A tyrosine sat amid a largely helical face of dihydroxyacetone kinase subunit L from Propionibacteriaceae, with arginines nearby offering both positive charge and long aliphatic stems. This was the site for a nanobody. Every complex described here was modeled, so structures and outcomes alike are predictions, not measurements.

Target: MVSRLGVIQGWLAIANTAFGANAGYLDRLDRAIGDGDHGTNMARGFSGAAELDPGSYDSPQQLLRQVGMHLLGSIGGASGALYGTFFLTLASRWSSEMNTPRLAAAMRAARDAVQARGRAEVGDKTLVDALHAAVCSLEAEDSETPIREAISRAAEAAQAASQGVRDAVAKRGRAALLGEATVGHLDPGAESMTILFQAAARHLG

Starting nanobody: QVQLQESGGGLVQAGGSLRLSCAASGNSSLFYNMGWYRQAPGKEREFVAAITRKGDTYYADSVKGRFTISRDNAKNTVYLQMNSLKPEDTAVYYCASGYGFYWGQGTQVTVSS

Computed backbone of the complex, before any changes:
């Protein structure tokens, strides 16, 4: 189906625009609890991912794999490892006939791989909090729910979860070194994962 | 859906002040993070300021100390108080929700030297 590569390309294009526009926002969040460059790194990674030519690939799985490999190399640090793992796992689980249950299963696999790679639990104030909420939302949908509706609600769930860890103490990554000083600050990784799902909702919704 | 309506733009001399307003209506789940972005001619749209539902504020380095974002949740309205304006602040200012995925039509701010 011609539009399946087009679906992934559209998602990447919208995500690229959003990370470009929000680089300063995410960097500002990251200065409160980290290195101050998360937004810059995400914008760089997704700019490169959006430049991948869909005409060079035979399937959405091939494109998603190249996105994952690119992000591993371009974002750097723990975020590069986690976002790369997310897309590589999506690539391996992407169905040629996608529907809501299959999307939920692929996203669950990606969450599990990201959790294992980052050794994060829900509540640790990381991107996993947003991703987990999005996956739970997708899994709660009826099997016949259109993907458009399901992903819109998943993006809302991601946002609510990212807001919900504001008052949690960060337990992973560089932010964990700050301990209680992270209370009252949004997590840049949870926000960037939320942006990624919002881009999907915008493209598919 | 969400509808965003900006107002308060205009022409102002360097050093002057303007107050932008943005009225939001529609799906309240999209009002968690509200913000202002701007786009100067020939440039990409950039983050200016954001405010969460709980009132936490975030500012781009270029405006910190000069701009203040605030919100009135009862009116679903977000404000941007812009003080000490510089010619480089000249841009179309967009009210946004959902990390900028929903934009208003924008309001022009022009700062003359």

Numbering runs sequentially along each chain, not by an antibody scheme. The nanobody's CDR2 and framework initially lay around target Y25, while CDR3 covered the helix bearing target I195 and Q198. Each trial mutated the best nanobody so far, the incumbent, and was compared with it.

The first trial was N27E/Y99W. In CDR1, N27 grazed target E156; in CDR3, Y99 lay against target Y25, T194, I195 and Q198 and hydrogen-bonded to E191. The variant ranked far worse and could not be placed reliably. The indole may have been too bulky, or the new acid repelled by E156.

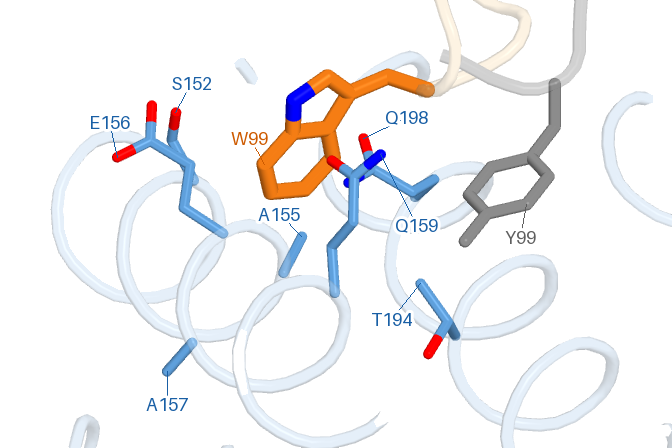
Y99W laid onto the earlier pose near target Q159, T194 and Q198, with the old side chain gray, the new one orange and the target blue. Throughout, dashed lines are the polar contacts of just the one model drawn; the text goes by what most predictions agree on, which may be fewer bonds.

Next came N33R/F101L. N33 in CDR1 hydrogen-bonded to target Y25, Q163 and E191, and F101 in CDR3 covered a patch including target I14, A18 and I195. Predicted affinity was higher, making this the incumbent. R33 formed a salt bridge with E191, while L101 settled against target Q198 and R202, its backbone bonding to R202. Either mutation could have supplied the gain.

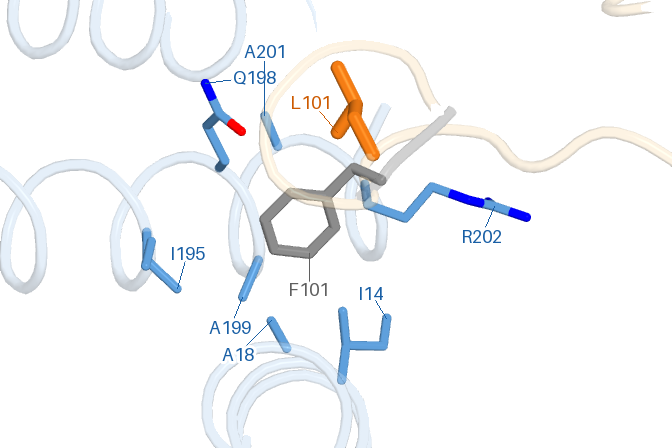
F101L among target I14, A18, I195, Q198 and R202.

Y58R replaced a CDR2 ring resting on target Y25 and L186. By the model, the variant was far less likely to bind, and no dependable pose emerged. Repulsion from nearby target R28 and R166 was a plausible cause.

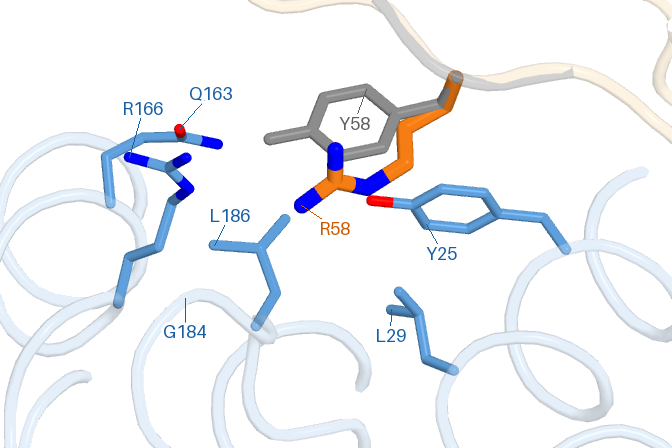
Y58R laid onto the earlier pose near target Y25, R166 and L186.

Y58E exchanged the same tyrosine, still against target Y25 and L186, for an acid. Predicted binding was greatly improved, and the mutation was carried forward. Glutamate kept that packing and formed salt bridges with target R28 and R166. Charge complementarity probably outweighed the accompanying loss of nanobody R33's bonds to target Y25 and E191.

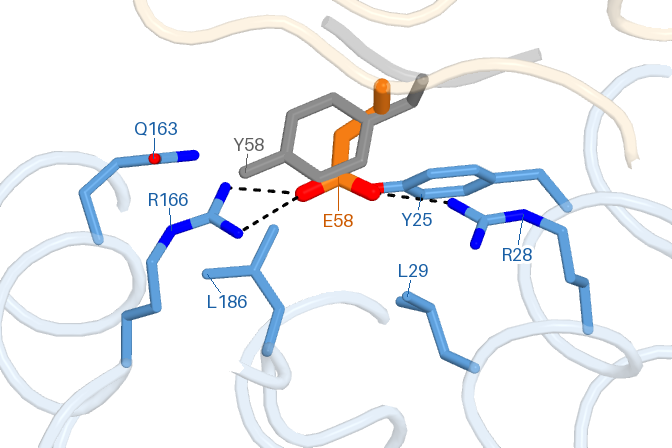
Y58E with target Y25, R28, R166 and L186.

R33K altered an arginine that now only brushed target Y25 and Q159. Predicted affinity was much lower, with no trustworthy placement. Such faint contacts did not explain why arginine mattered.

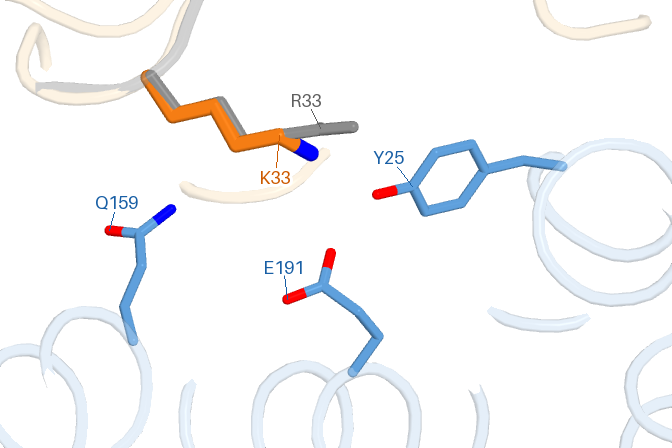
R33K laid onto the earlier pose beside target Y25, Q159 and E191.

D56S changed a CDR2 aspartate in marginal contact with target Q163 and R166. Predicted binding was essentially unchanged, so the incumbent stayed. Serine hydrogen-bonded to R166, suggesting that a neutral polar group served as well as a charge here.

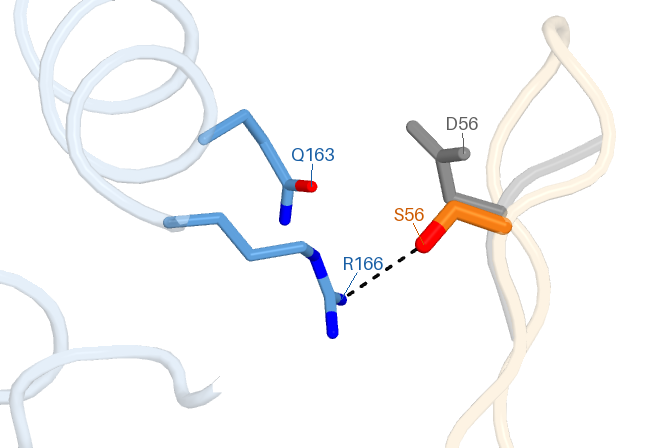
D56S beside target Q163 and R166.

L30F enlarged a CDR1 leucine that had no lasting contact with the target. The variant ranked about level and was not kept. The ring merely skimmed target S152, presumably burying little surface.

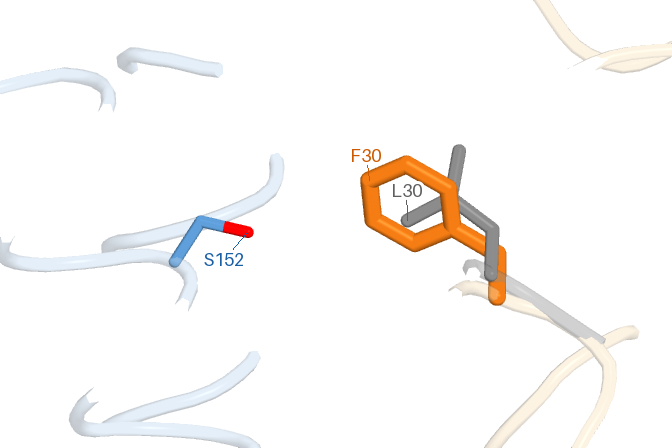
L30F near target S152.

E58W/Y59W/L101N spanned CDR2 and CDR3. E58 paired with target R28 and R166, the Y59 backbone bonded to R28, and L101 leaned on target Q198 and R202. The combination was expected to reduce affinity sharply. W58 still met target Y25 and L186, W59 lay against R28, and N101 hydrogen-bonded to Q198. Losing the glutamate's salt bridges was a likely cost, though it was not isolated.

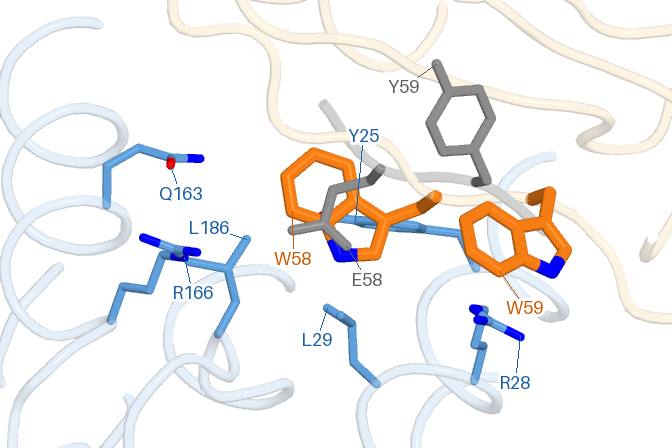
E58W and Y59W near target Y25, R28, R166 and L186.

Y32W/Y99E replaced the CDR1 tyrosine lying against target Q159 and the CDR3 tyrosine bonded to target E191. Predicted binding was severely reduced, and the pose was uncertain. An acid facing E191 would be a poor substitute for a hydrogen-bonding ring, although W32 may also have contributed.

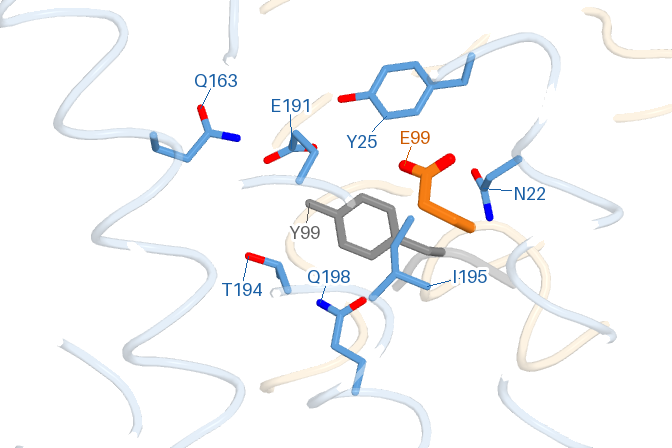
Y99E near target Y25, E191, I195 and Q198.

L30F/F31L/D56S combined earlier mutations with a new one. Neither L30 nor F31 engaged the target consistently, and D56 was just within reach of target Q163 and R166. This design ranked better and became the incumbent. F30 now lay against target A201 and R202, S56 hydrogen-bonded to Q163 and R166, and nanobody S29 met target E156. L31 remained unengaged. Since L30F and D56S had each been neutral alone, F31L may have repositioned CDR1, but it was never tested separately.

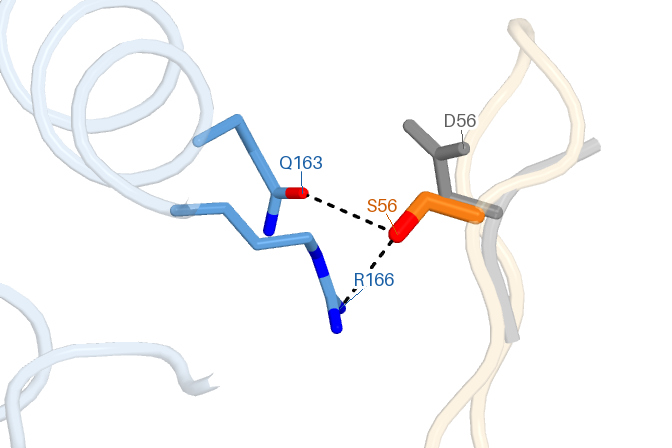
D56S with target Q163 and R166.

Y59S removed a CDR2 ring from a residue whose backbone bonded to target R28. Predicted affinity held steady, and the incumbent was retained. The bond survived with serine, as one would expect of a main-chain interaction.

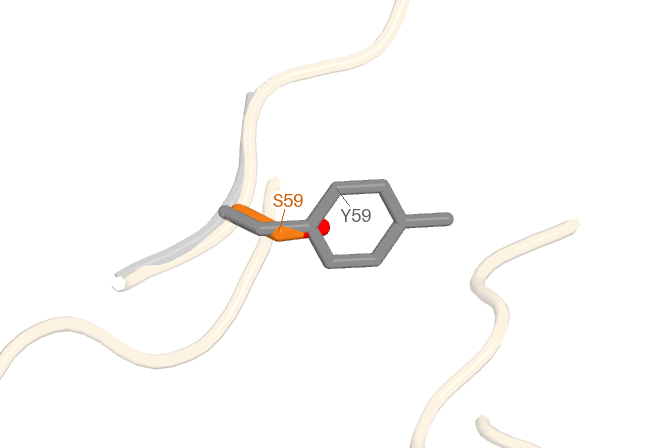
Y59S, with no target residue close enough to draw.

In S29F/E58D, the outgoing serine hydrogen-bonded to target E156 and the glutamate bridged target R28 and R166. Predicted affinity was lower. F29 spread over target S152, A155 and E156 without the hydrogen bond, and nanobody F30 lost target R202. D58 kept R28 and Y25 but not R166 or L186, perhaps because it was a methylene too short. Either mutation could have been responsible.

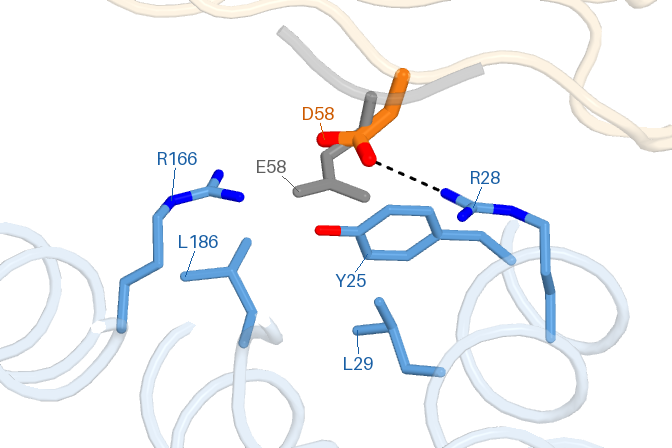
E58D among target Y25, R28, R166 and L186.

Y102L changed a CDR3 tyrosine resting against target R202. The ranking hardly moved, and tyrosine was kept. Leucine made the same contact, so an aromatic ring seemed unnecessary there.

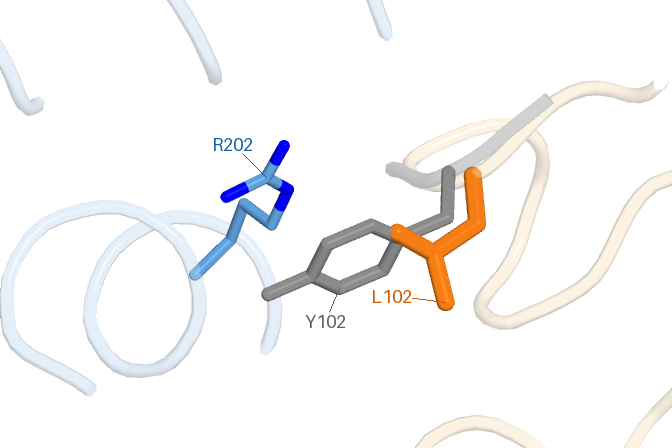
Y102L beside target R202.

R53S shortened a CDR2 arginine with no regular partner on the target. By the model, the variant was about as likely to bind, leaving the incumbent in place. Serine found no partner either, consistent with a position outside the interface.

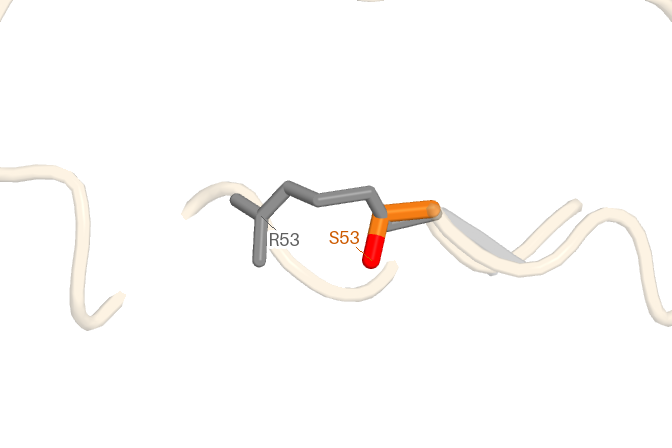
R53S, with no target residue near enough to show.

E58Y/G98I/L101M altered the glutamate paired with target R28 and R166, a CDR3 glycine without stable target contact, and the leucine against target Q198 and R202. The variant ranked much worse and lacked a credible pose. Restoring tyrosine undid an earlier predicted gain, and a branched residue in place of glycine might also have strained the loop.

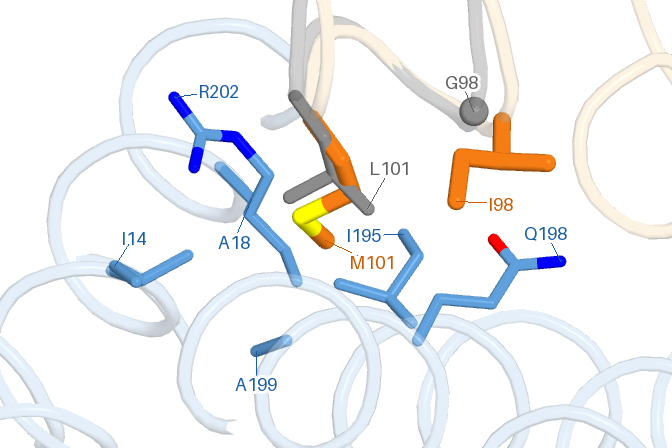
L101M and G98I near target I14, A18, I195 and R202.

T52Y/T57D replaced CDR2 threonines that lightly touched target Q163 and R166, respectively. A large drop in affinity was predicted. Y52 lay against Q163 and hydrogen-bonded to target E191, while D57 made no persistent contact. These contacts left the drop unexplained.

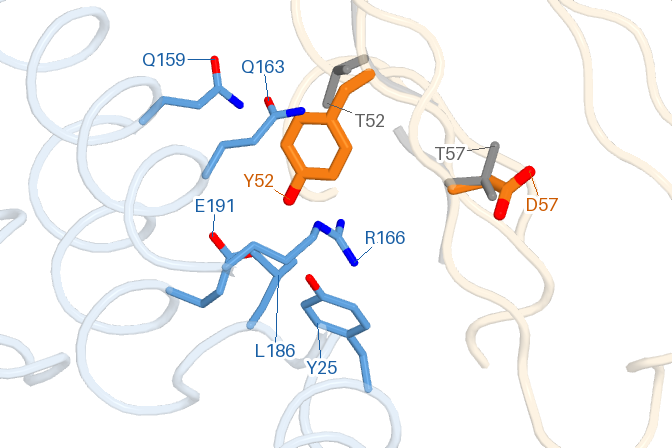
T52Y and T57D near target Q163, R166 and E191.

T52Q/Y99I changed the threonine at the edge of target Q163 and the tyrosine hydrogen-bonded to target Q159 and E191. Predicted binding was greatly reduced. Q52 bonded to Q159, but nanobody S56 lost its bond to target R166. I99 kept packing against target T194 and I195 yet had no hydroxyl for E191, a plausible cost that could not be separated from T52Q.

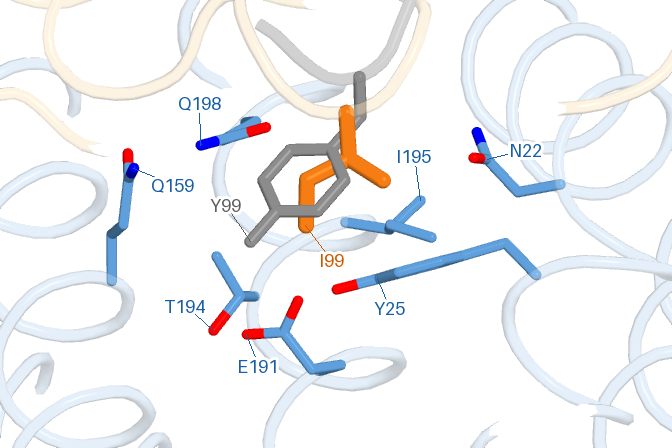
Y99I among target N22, Y25, E191, T194 and I195.

F30L/E58N replaced the ring against target A201 and R202 and the acid between target R28 and R166. This pair was expected to reduce affinity substantially. L30 lay against target S152 instead, and N58 kept Y25 and a hydrogen bond to R28 but formed no salt bridge. Lost charge pairing and lost CDR1 packing may both have counted.

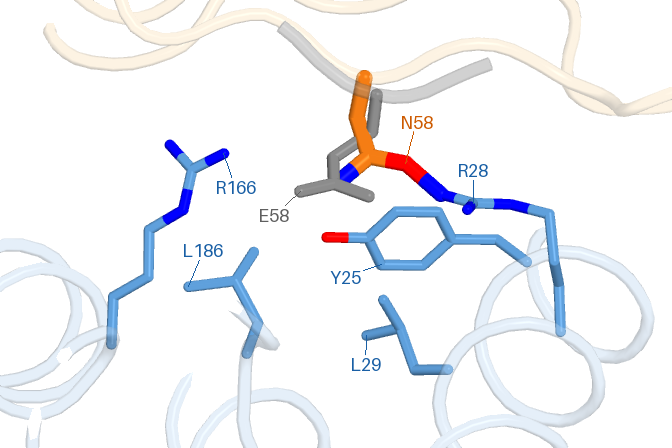
E58N with target Y25, R28, R166 and L186.

The best design overall was therefore the incumbent from the tenth trial, carrying L30F/F31L/N33R/D56S/Y58E/F101L. It ranked far better than the start, and its interface was predicted with confidence.

Final nanobody: QVQLQESGGGLVQAGGSLRLSCAASGNSSFLYRMGWYRQAPGKEREFVAAITRKGSTEYADSVKGRFTISRDNAKNTVYLQMNSLKPEDTAVYYCASGYGLYWGQGTQVTVSS

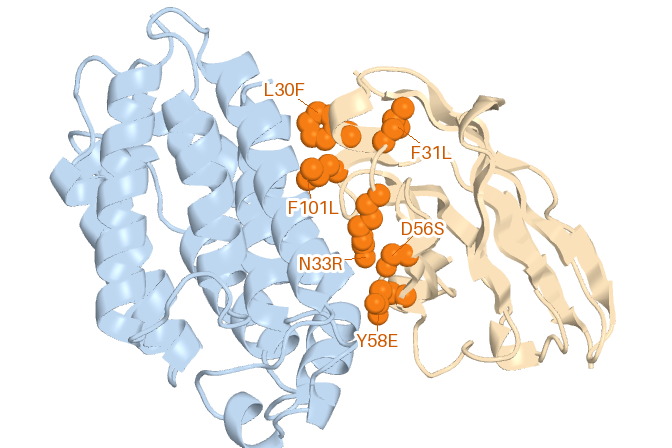
The final complex, with the target pale blue, the nanobody pale orange and side chains that differ from the start as orange spheres.

The predictions most clearly favored glutamate at nanobody position 58, long enough to pair with target R28 and R166 while lying against Y25 and L186. Arginine there was strongly disfavored, and variants with a shorter acid or a neutral residue also ranked worse, albeit alongside other mutations. Tyrosine looked best at position 99, with its ring against target T194, I195 and Q198 and its hydroxyl toward E191, though its replacements were never tested alone. Position 33 preferred arginine to lysine for reasons the contacts did not reveal.

Around that core, the favored design placed nanobody F30 and L101 against target R202, and serines at 29 and 56 against target E156 and Q163/R166, respectively. Framework Y37, F47, D61 and W103, never varied, covered the target helix from A21 to R31. Nanobody positions 53, 59 and 102 tolerated the smaller residues tried. The models argued against putting positive charge between the target's arginines or giving up Y99 and, more tentatively, against enlarging T52.